The target is a BLUF domain-containing protein from Alphaproteobacteria.

Target sequence: MLTRLAYSSVARADLKEDDLQRIIQTCRDFNAAEEITGVLVYTGESFIQILEGTDRILDVVLAKIIADDRHYDIEILIRSEITKRAFSKWSMGFLILQDPDARRFTGLSSYSEILASLTDTWETQDSFITSCIKMLNHQMCLN

Starting nanobody, numbered sequentially along the chain: DVQLQASGGGSVQAGGSLRLSCVASQNIELFLKMGWYRQVPGSQRERVALITFVGTTYAGSVEGRFTISRDNAKNSIYLQMNNLKPEDSAVYYCRALGFRRYWGQGTQVTVSS

The two are predicted to dock like this:
């Protein structure tokens, strides 16, 4: 059974650039091995992460997320059965919002490429992904 | 920047009603979740009511008495509070969650017995 899990969390205040790069690499390696797809969004203060995979594997990942001391105050946004992946091209897309130092990070994903892929399947996306598309479109207009 | 403006607090006797309002400075369809929290001095903020795309949820202590609602045209959410009790006295905060987390300033609700 294919499942989508999304959560928001507060990043630890002393989180450094190297911590973020390690998080991303670890996510991409694990996700590729376990057929997980998704995106991680960092705002400088918080994370939103969207994950797609089997229900069993997402339980394992969620336990790791809860145990990770690089963030806290984890809030589940959605967990639901899905029929089609929204982020099938990415083991873990990585976006940074409203950070003038974002150019220092390696491994950033193309904002417009992710949005275009989601938009190409607009009519098959559930209401959560539709809202993500609206939020990404809005953010692109501000940039 | 997104701003949330909460209003509608005040004093009321037990059994009375109040309606809280929260107006956002942007289209609220751009949030994944909105809701109301409350805090009594010396305690942590507690969730009161949430509204998402799939529906509404309530803390057990307010279920059946409080109703959260949304008006997209006015960029607002509301909390209708009926049959108020002294233990409902708190500062109430509006919250929105998109890619970032936003809090409004609090509005004081005081319920006297």
């Amino acid at each position: 059974m294919l499942t989508r899990l999304a959560y928001s969390s507060v990043a630890r205040a002393d989180l450094k650039e190297d911590d973020l790069q390690r998080i991303i690499q670890t996510c991409r390696d694990f996700n590729a091995a376990e057929e997980i797809t998704g995106v991680l969004v960092y705002t400088g203060e918080s994370f939103i992460q969207i994950l797609e995979g089997t229900d069993r594997i997402l339980d394992v990942v969620l336990a790791k997320i809860i145990a990770d001391d690089r963030h806290y105050d984890i809030e589940i946004l959605i967990r639901s059965e899905i029929t089609k992946r929204a982020f099938s091209k990415w083991s873990m897309g990585f976006l940074i919002l409203q950070d003038p130092d974002a150019r220092r990070f390696t491994g950033l994903s193309s904002y417009s490429e992710i949005l275009a892929s989601l938009t190409d399947t607009w009519e098959t996306q559930d209401s959560f992904i539709t809202s993500c598309i609206k939020m990404l479109n809005h953010q692109m207009c501000l940039n | 920047d997104v701003q949330l403006q909460a209003s509608g607090g005040g004093s009321v006797q037990a059994g009375g009603s109040l309606r809280l309002s929260c107006v956002a400075s942007q289209n609220i369809e751009l949030f994944l979740k909105m809701g109301w929290y409350r805090q009594v001095p010396g305690s942590q903020r507690e969730r009161v009511a949430l509204i998402t795309f799939v529906g509404t949820t309530y803390a057990g202590s307010v279920e059946g008495r409080f109703t959260i609602s949304r008006d997209n045209a006015k960029n607002s959410i509301y909390l209708q509070m009926n049959n108020l009790k002294p233990e409902d006295s708190a500062v109430y905060y509006c919250r929105a969650l998109g890619f970032r987390r936003y809090w409004g300033q609090g509005t004081q609700v005081t319920v006297s017995s």

All structures and binding outcomes described here are computed predictions, not measurements.

The first mutant combines Q26R in CDR1, F53R in CDR2 and R95M in CDR3, and is predicted to bind worse than the starting nanobody, which remains the template. In the template, Q26 grazes target H138, F53 rests on target S131, and R95 forms a salt bridge with target E75. Methionine cannot keep that bridge, which may contribute, but the mutant has no reliable pose to inspect.

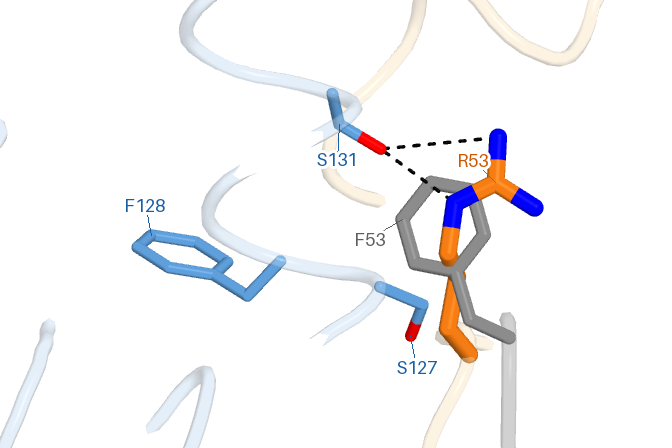
F53R beside target S127, F128 and S131, with the old side chain gray, the new one orange and target residues blue. Throughout, dashed lines are the polar contacts of just the one model drawn; only those that persist from model to model count as bonds in the text.

L32I, F53Y and F99I together are computed to be unfavorable. The template's L32, in CDR1, touches target F128 and M135, while its F99, in CDR3, lies among target V41, I48, L97, M135 and L136. The mutant cannot be placed with confidence. Since both isoleucines remain nonpolar, their branching near the backbone is one suspect, and the added tyrosine hydroxyl is another.

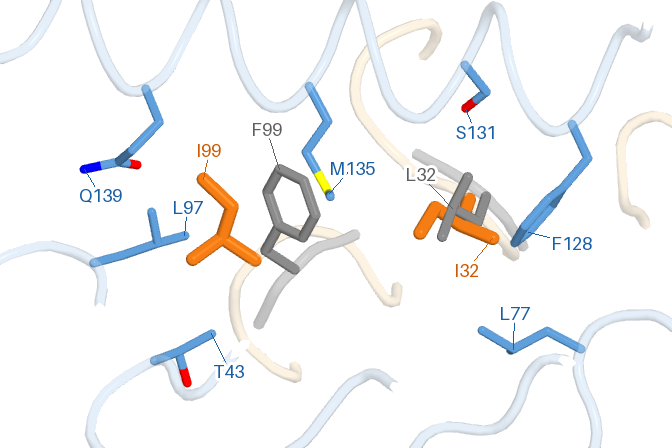
F99I and L32I with target L97, F128 and M135.

With T52S, V54A and R100Y, the nanobody is predicted to bind far better, and this mutant becomes the template. Binder position 100 trades a salt bridge to target E45 for packing against target T43 and a hydrogen bond to target Q98. A54 gains contact with target I78, while neither residue at 52 makes a lasting contact. Binder K33 loses its bridge to target E75, and binder L97 leaves target S8. A closer fit may outweigh the lost charge pairs, though no single mutation can take the credit.

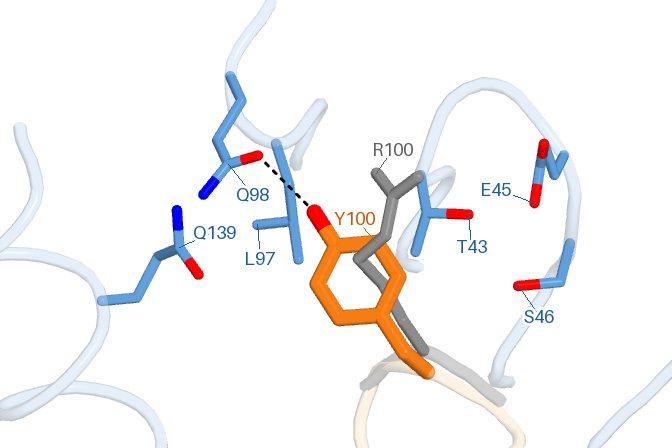
R100Y with target T43, E45 and Q98.

Next come L32E, F99Y and Y100R, a set computed to be strongly unfavorable. No dependable pose emerges. Glutamate brings charge to a position that faced target F128 and M135, tyrosine adds a hydroxyl where F99 met nonpolar side chains, and arginine replaces the ring that lay on target T43. The cost of burying polar groups is a plausible cause.

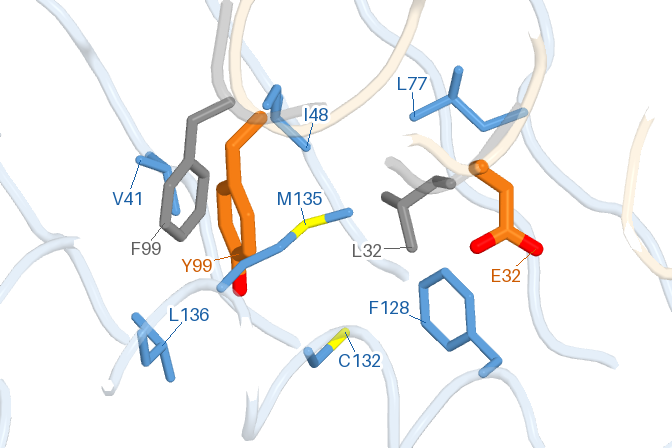
F99Y and L32E with target V41, I48, F128 and M135.

The mutant carrying L32A, F53P and A54L is predicted to bind far worse. Shortened to alanine, binder residue 32 leaves target F128 and M135 and touches target L77 instead. P53 only brushes target S127, and L54 only brushes target I78 and S127, whereas F53 and A54 packed against this surface. New salt bridges from binder R47 and R95 apparently cannot offset the looser packing and R101's lost contacts with target V10 and E75.

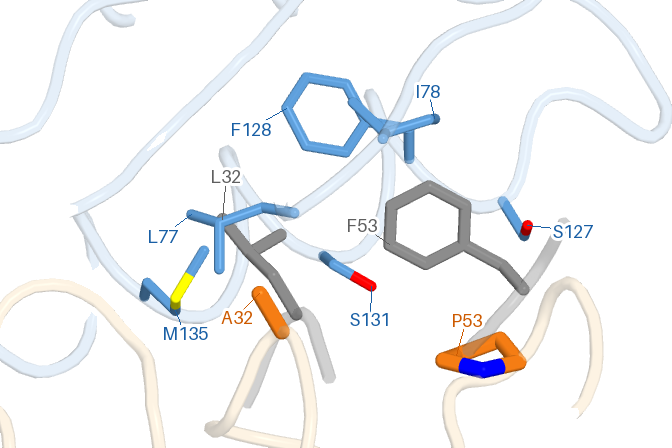
L32A and F53P with target L77, S127, F128 and M135.

F53D alone is computed to be favorable and joins the template. Aspartate keeps the contact with target S127 and adds a hydrogen bond to target S131, a natural pairing of carboxylate and hydroxyl. Binder L32 now reaches target S131, Y37 meets target E75, and R47 bonds to the backbone of target I74, although R101 loses its bridge to target E75. The benefit may be shared between the new bond and these adjustments.

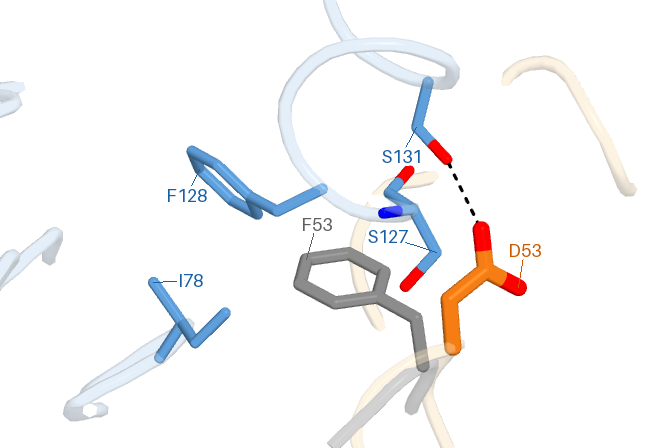
F53D with target S127, F128 and S131.

Changing CDR3 through L97I, G98R and Y100F gives a mutant predicted to bind much worse. In the template, binder L97 lies against target E75 and L77, G98 skims target I48 and M135, and Y100 rests on target T43. A large charged residue may fit poorly in glycine's place, but without a trustworthy pose the cause stays open.

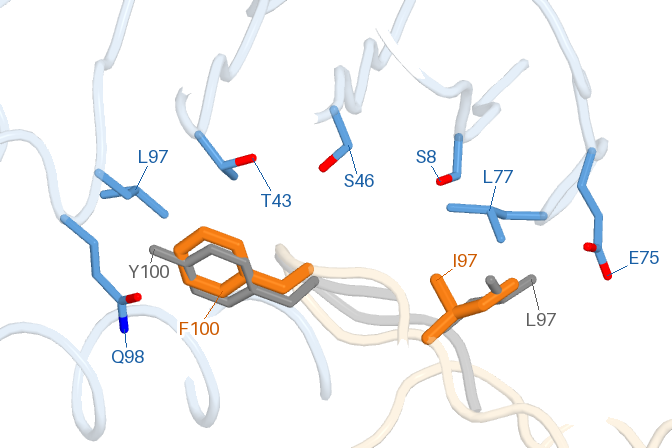
Y100F and L97I with target T43, E75 and L77.

The single mutation G98A is computed to be unfavorable. The added methyl group contacts target M135, and binder K33 and L97 regain target E75 and S8, respectively. However, binder Y37 loses its hold on target E75, and R47 its bond to the backbone of target I74. Even a small side chain here may shift the loop at the expense of contacts elsewhere.

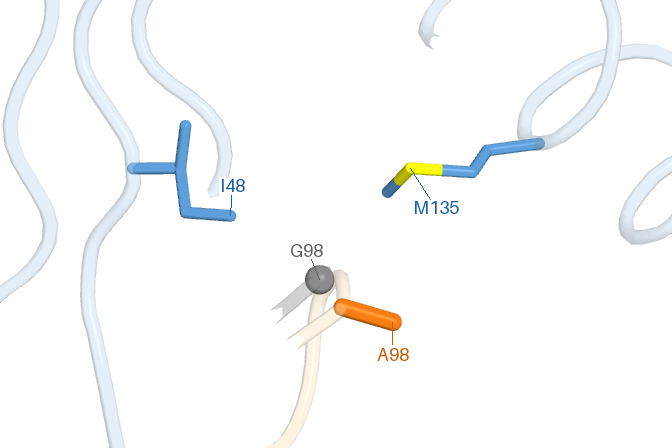
G98A with target I48 and M135.

Combining D53F, F99L and Y100G, the next mutant is predicted to bind far worse. F53 touches target S127 and S131 without aspartate's hydrogen bond, L99 reaches less of the nonpolar patch than F99, and G100 gives up target T43. Binder Y37 and R47 also lose contacts around target I74 and E75. This comparison cannot tell which loss matters.

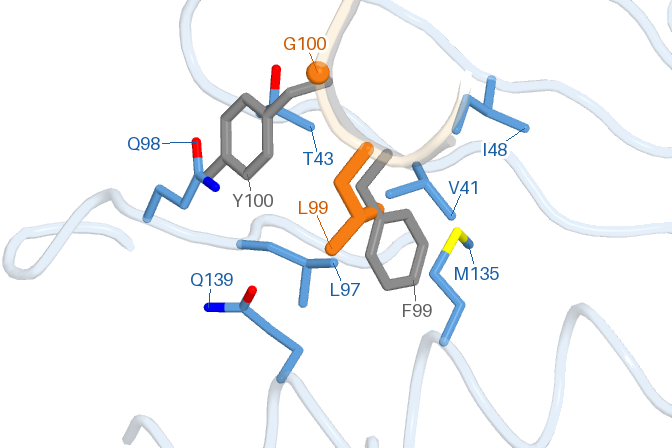
F99L and Y100G with target V41, T43, L97 and M135.

On its own, F99L is computed to be favorable, and it is carried forward. Leucine keeps target L97, M135 and Q139 but drops target V41 and L136 and a backbone hydrogen bond to target S46. Binder L32 gains target C132. These contacts do not readily explain the gain, but the result suggests that the previous mutant suffered from its other mutations or from the combination.

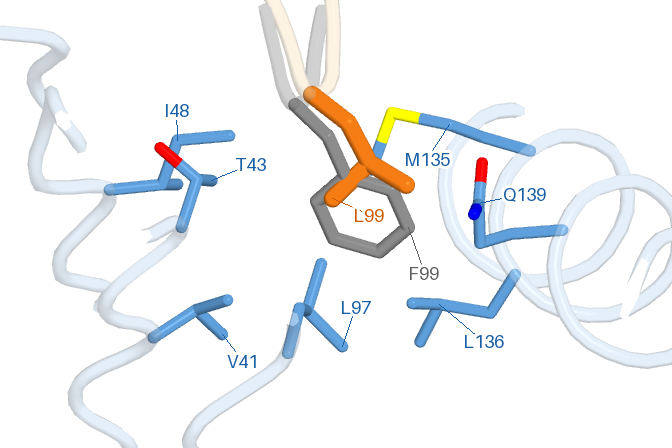
F99L with target V41, L97, M135, L136 and Q139.

Applied to this template, D53F yields a mutant predicted to bind worse. The ring spreads over target S127, F128 and S131, but the hydrogen bond to S131 disappears. With these neighbors, that bond seems worth more than the extra packing.

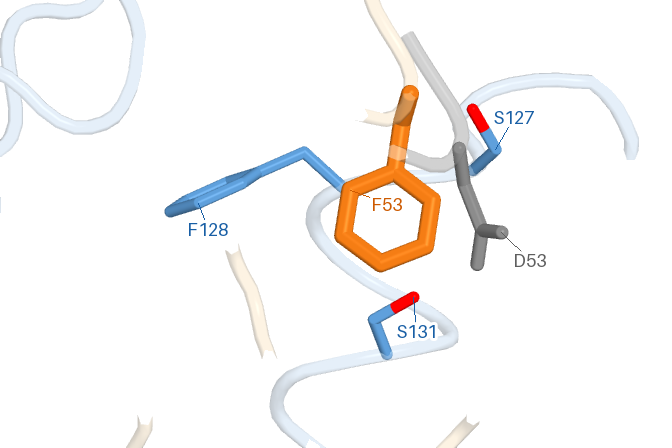
D53F with target S127, F128 and S131.

G98A, now beside L99, is computed to be unfavorable. Alanine again meets target M135, and binder Q26, K33 and L97 gain interactions. Against that, K33 leaves target L77, Y37 loses its hydrogen bond to target E75, and R95 its bridge to target D73. The same result on two templates suggests that the loop benefits from glycine's small size or backbone freedom.

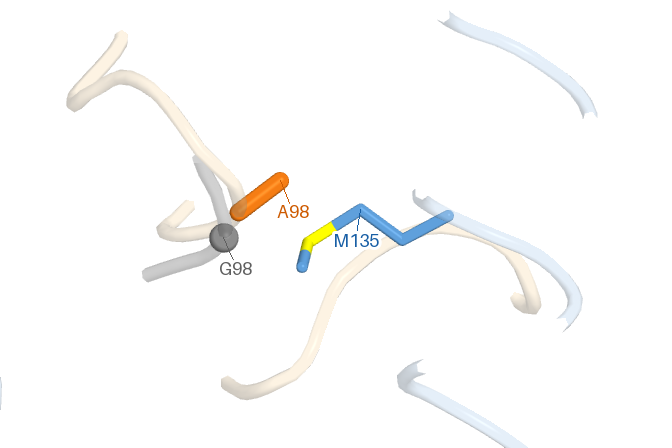
G98A beside target M135.

A mutant with L30M, L32E and G98H is predicted to bind far worse, and its placement is uncertain. The template's L30 lies on target K134 and H138, and its L32 nestles among target L77, F128, S131, C132 and M135. Glutamate probably suits that largely nonpolar site poorly, and histidine may crowd position 98, but their effects cannot be separated.

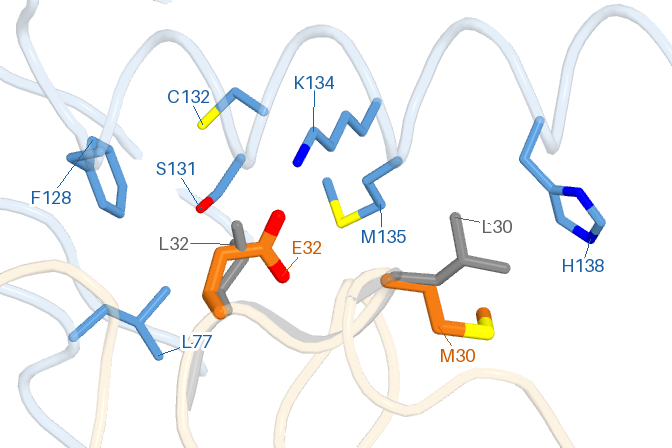
L32E and L30M, laid onto the template's pose, with target F128, K134, M135 and H138.

The charge reversal R101D in CDR3 is computed to be strongly unfavorable. Arginine lies along target S8, S9 and V10, hydrogen bonds to target S8 and the backbone of target D73, and forms a salt bridge with D73. The mutant has no reliable pose. Aspartate is probably too short to sustain this network and may be repelled by target D73 and E75.

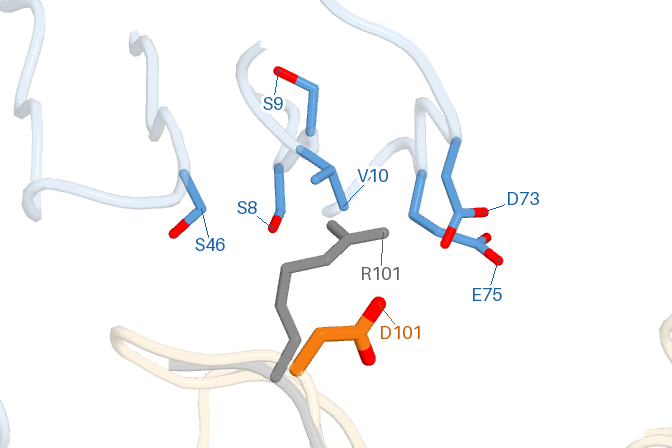
R101D, laid onto the template's pose, with target S8, V10, D73 and E75.

With L30I, K33S and D53F, the nanobody is predicted to bind better, and all three mutations are kept. I30 retains target K134 and H138. S33 hydrogen bonds to target E75, replacing lysine's contacts with target I76 and L77. F53 loses aspartate's bond to target S131 but covers target I78, S127, F128 and S131, and its backbone pairs with that of target L77. Binder Q26, E29 and R47 gain contacts, while Y37, R47 and R95 lose polar links to target E75 or D73. Since D53F alone is unfavorable in the predictions, context may matter: the smaller S33 perhaps lets CDR2 approach the target strand.

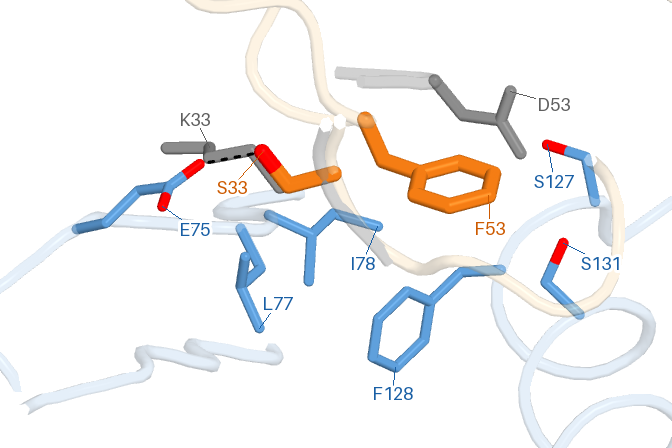
D53F and K33S, with the old binder laid onto the new pose, beside target E75, L77, I78 and F128.

This last mutant is the best design overall and is predicted to bind far better than the start, with a confidently modelled interface. It carries L30I, K33S, T52S, V54A, F99L and R100Y.

Final sequence: DVQLQASGGGSVQAGGSLRLSCVASQNIEIFLSMGWYRQVPGSQRERVALISFAGTTYAGSVEGRFTISRDNAKNSIYLQMNNLKPEDSAVYYCRALGLYRYWGQGTQVTVSS

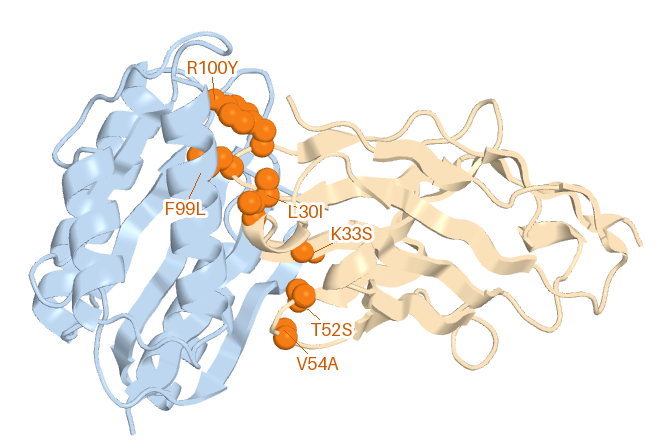
The final complex, with the target pale blue, the binder pale orange and side chains that differ from the start as orange spheres.

The predictions favor a binder that covers the nonpolar surface around target F128 and M135 with leucines at positions 32 and 99, and meets target D73 and E75 with arginines at 47, 95 and 101. Of these arginines, only R101 is tested alone. The favored combination also sets small residues at binder positions 33, 52 and 54 along the target strand from E75 to I78, an aliphatic residue at 30 against target K134 and H138, and tyrosine at 100 against target T43. Binder position 53 depends on its neighbors: aspartate is preferred alongside L30 and K33, while phenylalanine is accommodated alongside I30 and S33. The predictions argue against an acidic residue at 101 and against replacing glycine at 98. Less directly, from combined mutations only, they discourage shrinking or charging L32 and removing the side chain at 100.